# Nanobody Design Against a Bacterial PBP Domain-Containing Protein

Target sequence: MKRITWLILLFFTSISPVSQAVEVITHPDLKIESLSAIKARNIFSMRSHNWPDGSPVRVYVLSDDNDLHKQFSKQKLGIFPYKLRRVWDRYVFSGTGQAPITVENEDEMIEVISTTKGAIGYANKGSVNVHIIEIR

Starting nanobody, numbered sequentially along the chain: QLQLVESGGGLVQAGGSLRLSCTASGSATYIGWFRQGPGKEREFVAVIRLSSGATYYVDSVKGRFTISRDNAKNTLYLQMNSLKSEDTAVYYCAAVRITRYSQDRYWGKGTRVTVSS

Predicted starting complex, target first:
Amino acid sequence: MKRITWLILLFFTSISPVSQAVEVITHPDLKIESLSAIKARNIFSMRSHNWPDGSPVRVYVLSDDNDLHKQFSKQKLGIFPYKLRRVWDRYVFSGTGQAPITVENEDEMIEVISTTKGAIGYANKGSVNVHIIEIR
Amino acid sequence: QLQLVESGGGLVQAGGSLRLSCTASGSATYIGWFRQGPGKEREFVAVIRLSSGATYYVDSVKGRFTISRDNAKNTLYLQMNSLKSEDTAVYYCAAVRITRYSQDRYWGKGTRVTVSS
Repeated sequence: MKRITWLILLFFTSISPVSQAVEVITHPDLKIESLSAIKARNIFSMRSHNWPDGSPVRVYVLSDDNDLHKQFSKQKLGIFPYKLRRVWDRYVFSGTGQAPITVENEDEMIEVISTTKGAIGYANKGSVNVHIIEIR
Repeated sequence: QLQLVESGGGLVQAGGSLRLSCTASGSATYIGWFRQGPGKEREFVAVIRLSSGATYYVDSVKGRFTISRDNAKNTLYLQMNSLKSEDTAVYYCAAVRITRYSQDRYWGKGTRVTVSS
């Protein structure tokens, strides 16, 4: 007689926040459809300060240890987060530039981008009331 | 107002070592060192970002100068080894305090370092 032993597989379903593709987002009024990776790096490193129409760029970021920030920095800018921080630290301490404004979370990011002319930041895919810009 | 008091400057022979101190009266976001040589503009030397402990140095001092800190004394140190005549300068402690509204910079009065041949 064969004994059928059913192993009860305890499956652990964790609700992981599935990190969707990160998107670069701007204020809804921005007319630009895409940026090169080089232009995006220059904007987020605070090297470039103006849109082509001469209006000021307003850069918003999450904290350096935030998972979405790490994803954005690596996947969209092609820079390790510590290198981006190093550039900002140099600008601030030397007095030759400024760091971006740090927001506390993704909800604040979306709110500030949607309501601030010239604003650029990033969020998970599916953000609303913002313009999504392609990095190519 | 953040106050910064430097000490430890002096005359030293080339190849020698010196340790500068900077005591701060309060918190800052960044603290570090600038220097001004004879007839030159003030230039960046080294900085620490206090929240992370991350440090950065100008290329001309990498491997020779080291920032350290004593949090109990609210004091930053600059250990300067293998000193060269081009390191002769007034060394200034500097700090930056960042809030959501401003970036404020503070300077010490400086301490003179003279490196003789």

Every structure and outcome here comes from computation, not from an assay.

## The contacts around target Asp89, Val92 and Phe93

Trial 1 combined Y30V, V96Y and I98K. Binder Tyr30 hydrogen-bonded to target Asp89 and lay against Val92 and Phe93. Binder Val96 shared those two hydrophobic partners, while binder Ile98 grazed target Val92. The variant's predicted engagement with the target faded sharply. It could not be placed reliably, and no single mutation could be blamed.

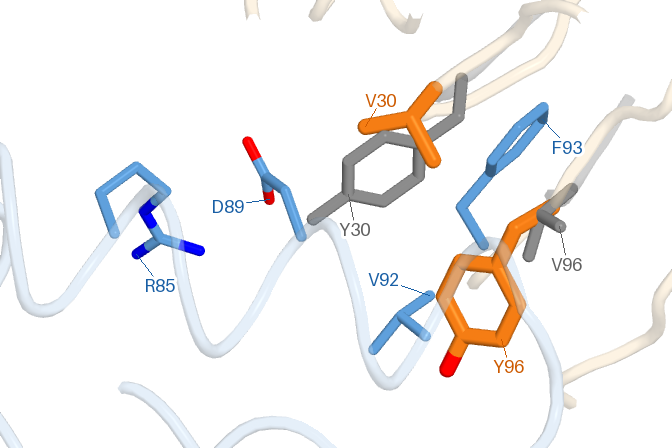
Y30V and V96Y, with old side chains in gray, new ones in orange and target Arg85, Asp89, Val92 and Phe93 in blue. Throughout, dashed lines are the polar contacts of just the one model drawn; the discussion ignores those that don't recur across predictions.

Trial 2 made Y30R alone, replacing the same tyrosine beside target Asp89, Val92 and Phe93. Against the running best, the variant was predicted to bind far more weakly. No dependable arrangement emerged. Although arginine can pair with aspartate, its charge probably suited the hydrophobic neighbors poorly.

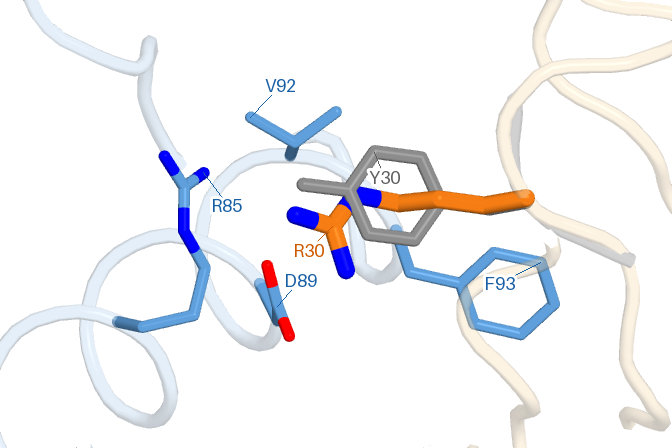
Y30R laid onto the earlier pose, with target Arg85, Asp89, Val92 and Phe93.

Trial 3 made I31M at a residue that only brushed target Phe93. With I31M in place, the binder was predicted to match the running best. Methionine made equally light contact, suggesting that the position was peripheral. The starting design was kept.

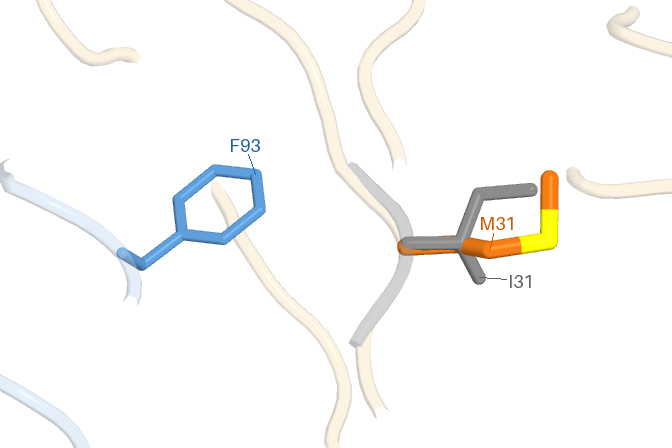
I31M beside target Phe93, with the old binder laid onto the new pose.

## The charged flanks of the interface

Trial 4 combined R49P, I98V and R105N. Binder Arg49 rested against the like-charged target Arg85, and binder Ile98 skimmed target Val92. Binder Arg105 leaned on target Phe93 and hydrogen-bonded to the backbone there and at Val92. Modelled engagement fell steeply. No credible complex formed. Proline may have distorted the binder's backbone, or asparagine may have been too short to keep the hydrogen bonds.

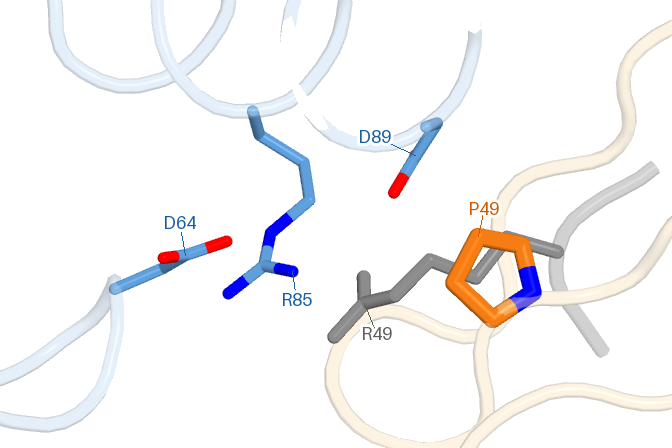
R49P with target Asp64, Arg85 and Asp89.

Trial 5 introduced R49Q, A94K and A95M. Binder Arg49 adjoined target Arg85, while binder Ala94 met target Phe93 directly and binder Ala95 met it only faintly. Compared with the running best, the variant was expected to bind far more weakly. Its placement was uncertain. Forcing a long, charged lysine against the aromatic ring was one plausible cause, though it was not isolated.

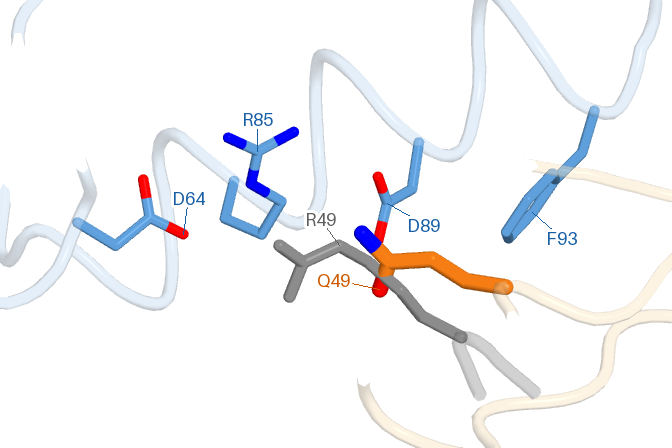
R49Q with target Asp64, Arg85, Asp89 and Phe93.

Trial 6 combined G32I, A95I and R100Q. Binder Gly32 and Ala95 lightly touched target Phe93, and binder Arg100 formed a salt bridge with target Glu108. With these mutations, the binder underperformed the running best in the prediction. The new contacts were unresolved, so crowding near the ring could not be separated from loss of the bridge.

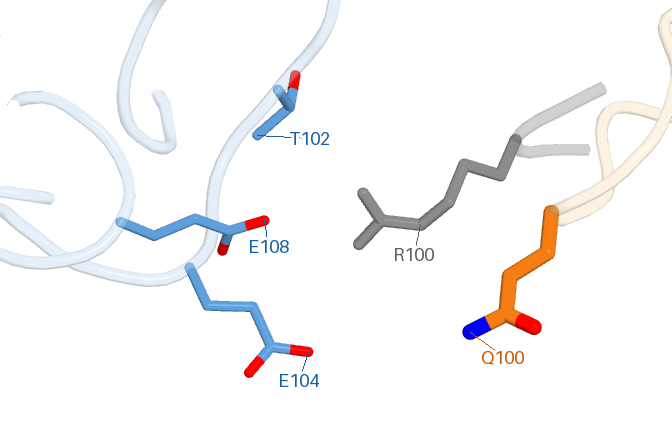
R100Q laid onto the earlier pose, with target Thr102, Glu104 and Glu108.

Trial 7 made R100Y alone, replacing the partner of target Glu108. Predicted engagement remained steady. Binder Tyr100 settled against target Ile101 and Val103, so either the salt bridge mattered little or hydrophobic contact compensated for it. The starting design remained the running best.

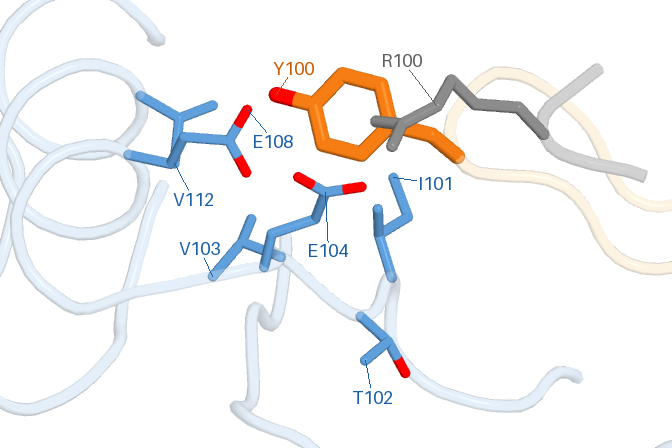
R100Y among target residues including Ile101, Val103 and Glu108.

## The surroundings of target Phe93 and its backbone

Trial 8 combined Y30L, R100K and Y101D. Binder Tyr30 touched target Asp89, Val92 and Phe93, binder Arg100 paired with target Glu108, and binder Tyr101 had no consistent partner. Against the running best, the variant was predicted to bind far more tightly, and all three mutations were carried forward.

Binder Leu30 kept the tyrosine's neighbors without its hydrogen bond, while binder Lys100 and Asp101 made no lasting target contact. Leucine may have fitted the hydrophobic patch better, but the contacts did not explain so large a gain, and no mutation could be credited individually.

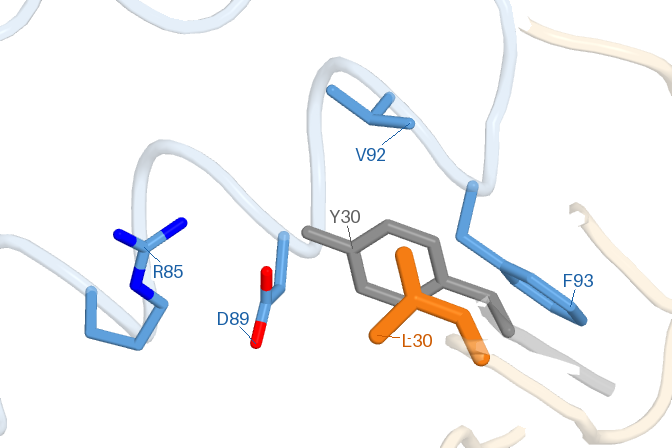
Y30L with target Arg85, Asp89, Val92 and Phe93.

Trial 9 made G32W at the glycine that just reached target Phe93. With G32W in place, the binder was computed to fall far short of the running best. It found no reliable position on the target. Glycine has no side chain, and tryptophan probably filled space that the target's ring needed.

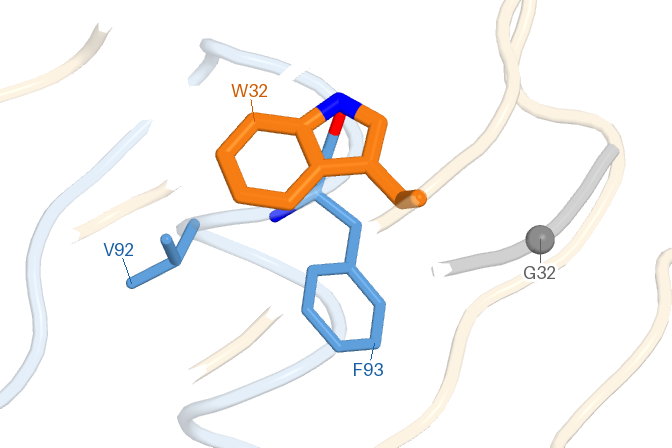
G32W with target Val92 and Phe93.

Trial 10 introduced R49Y, V96F and R105S. In the running best, binder Arg49 lay against target Arg85 and also formed a salt bridge with target Asp89. Binder Val96 touched target Phe93, and binder Arg105 hydrogen-bonded to the target backbone at Val92 and Phe93. Predicted engagement dropped greatly. No trustworthy structure resulted, but lost polar bonds and added bulk near the ring were both possible causes.

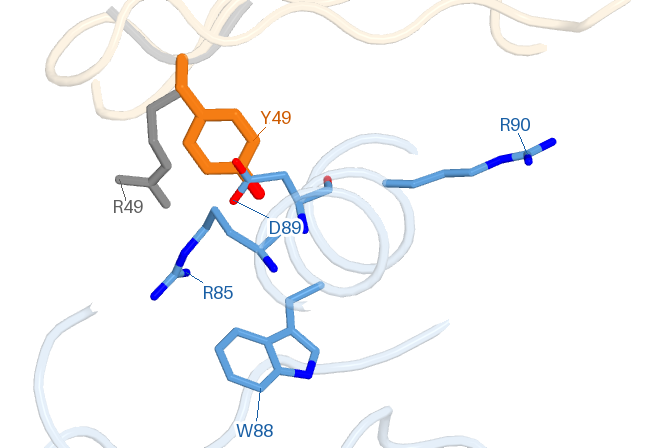
R49Y laid onto the earlier pose, with target Arg85, Trp88, Asp89 and Arg90.

Trial 11 combined L30Y, T55K and R105Q. Binder Leu30 contacted target Asp89, Val92 and Phe93, binder Thr55 grazed target Arg86, and binder Arg105 held the target backbone. Relative to the running best, modelled binding was far weaker. The geometry was uncertain. Restoring tyrosine may have undone part of the earlier gain, lysine may have repelled target Arg86, or glutamine may have lost the backbone bonds.

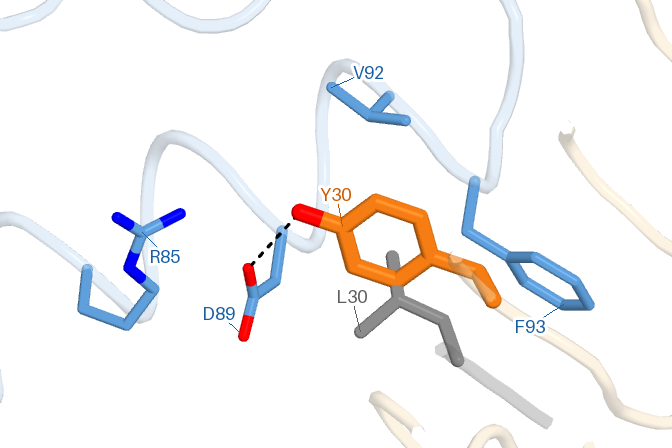
L30Y with target Arg85, Asp89, Val92 and Phe93.

Trial 12 combined I31M, D104E and R105K. Binder Ile31 brushed target Phe93, binder Asp104 lacked a regular partner, and binder Arg105 bonded to the target backbone at Val92 and Phe93. With these mutations, the binder was predicted to match the running best, so none was kept. Binder Met31 and Glu104 behaved like their predecessors, and binder Lys105 retained the bond to target Phe93. Another long, positive hydrogen-bond donor apparently sufficed.

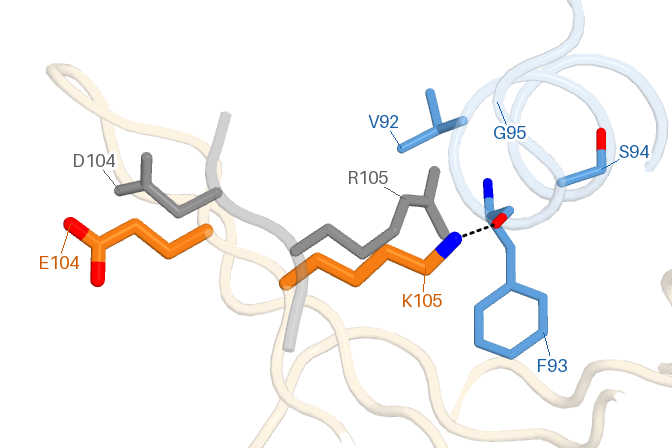
R105K and D104E with target Val92, Phe93, Ser94 and Gly95.

## The helix from target Arg86 to Phe93

Trial 13 made A54S at a binder residue with no persistent target contact. The variant's predicted engagement intensified, and A54S joined the running best. Binder Ser54 came just within reach of target Arg86. A hydroxyl may have suited this polar edge, although so faint a contact hardly explained the gain.

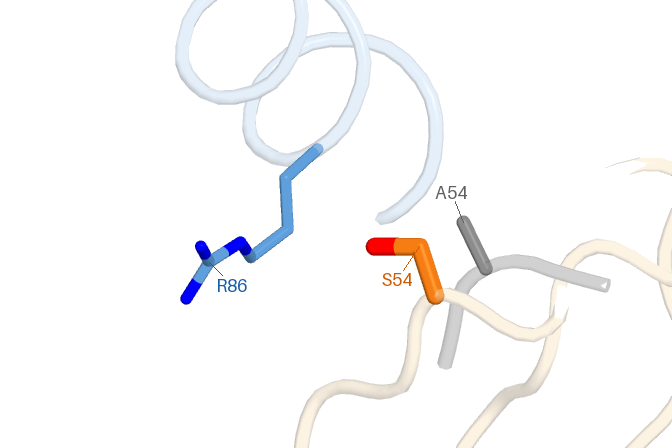
A54S with target Arg86.

Trial 14 made G32L, again replacing the glycine that skimmed target Phe93. Against the running best, the variant was expected to bind far more weakly. No convincing complex appeared. Leucine and tryptophan had each been damaging alone, and isoleucine had been part of a weaker combination, which suggested that this position had little room for a side chain.

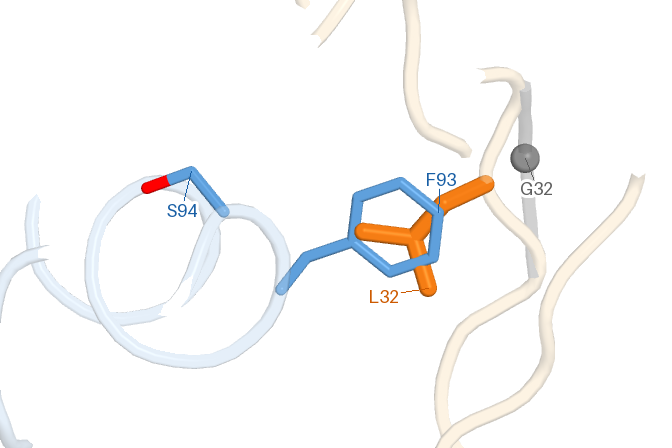
G32L laid onto the earlier pose, with target Phe93 and Ser94.

Trial 15 made Y56D at a tyrosine lying against target Arg86 and Arg90. With Y56D in place, the binder was predicted to outperform the running best, and the mutation was kept. Binder Asp56 still touched target Arg86 and formed a salt bridge with target Arg90, which also gained a hydrogen bond to the backbone of binder Tyr57. A small, negative side chain probably complemented this positive patch better than the ring had.

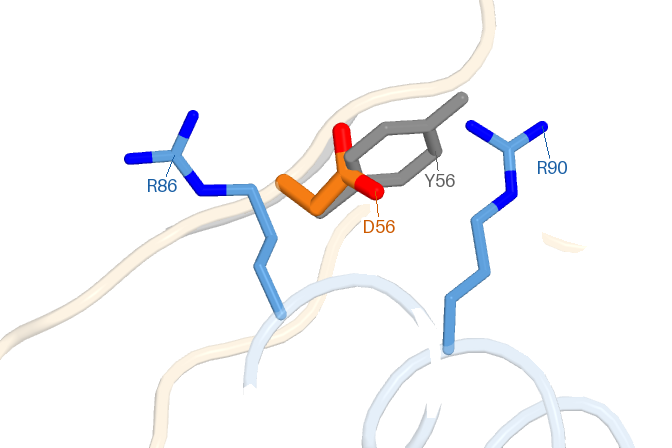
Y56D with target Arg86 and Arg90.

## The interface as a whole

The best design carried Y30L, A54S, Y56D, R100K and Y101D. Its interface was modelled with confidence, and it was predicted to bind far better than the starting nanobody.

Final sequence: QLQLVESGGGLVQAGGSLRLSCTASGSATLIGWFRQGPGKEREFVAVIRLSSGSTDYVDSVKGRFTISRDNAKNTLYLQMNSLKSEDTAVYYCAAVRITKDSQDRYWGKGTRVTVSS

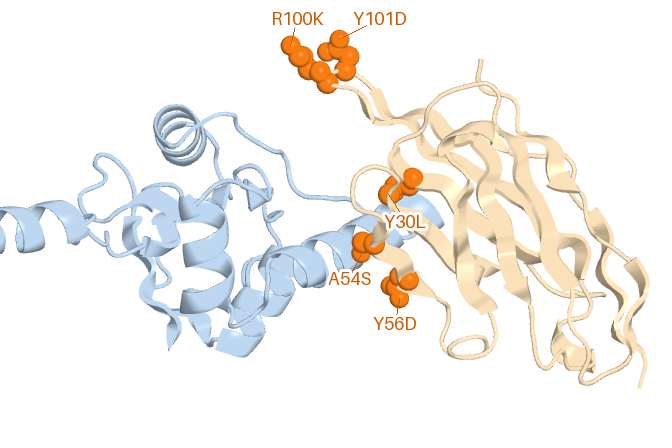
The final complex, with the target in pale blue, the binder in pale orange and side chains that differ from the start as orange spheres.

The predictions favored a hydrophobic cradle for target Phe93, formed by binder Leu30, Phe34, Phe44, Val47, Ala94 and Val96, although positions 34, 44 and 47 were never varied. Around it, they favored arginine or lysine at binder position 105 to reach the target backbone, aspartate at 56 to pair with target Arg90, and serine at 54 near target Arg86. Binder Arg49 bridged to target Asp89 and seemed worth keeping, though it was replaced only in combinations. Binder position 100 was more permissive.

The clearest things to avoid were bulk in place of binder Gly32 and arginine at binder position 30. Larger residues at binder positions 94 to 96 and shorter, neutral ones at 105 also accompanied weaker predicted binding, but always alongside other mutations.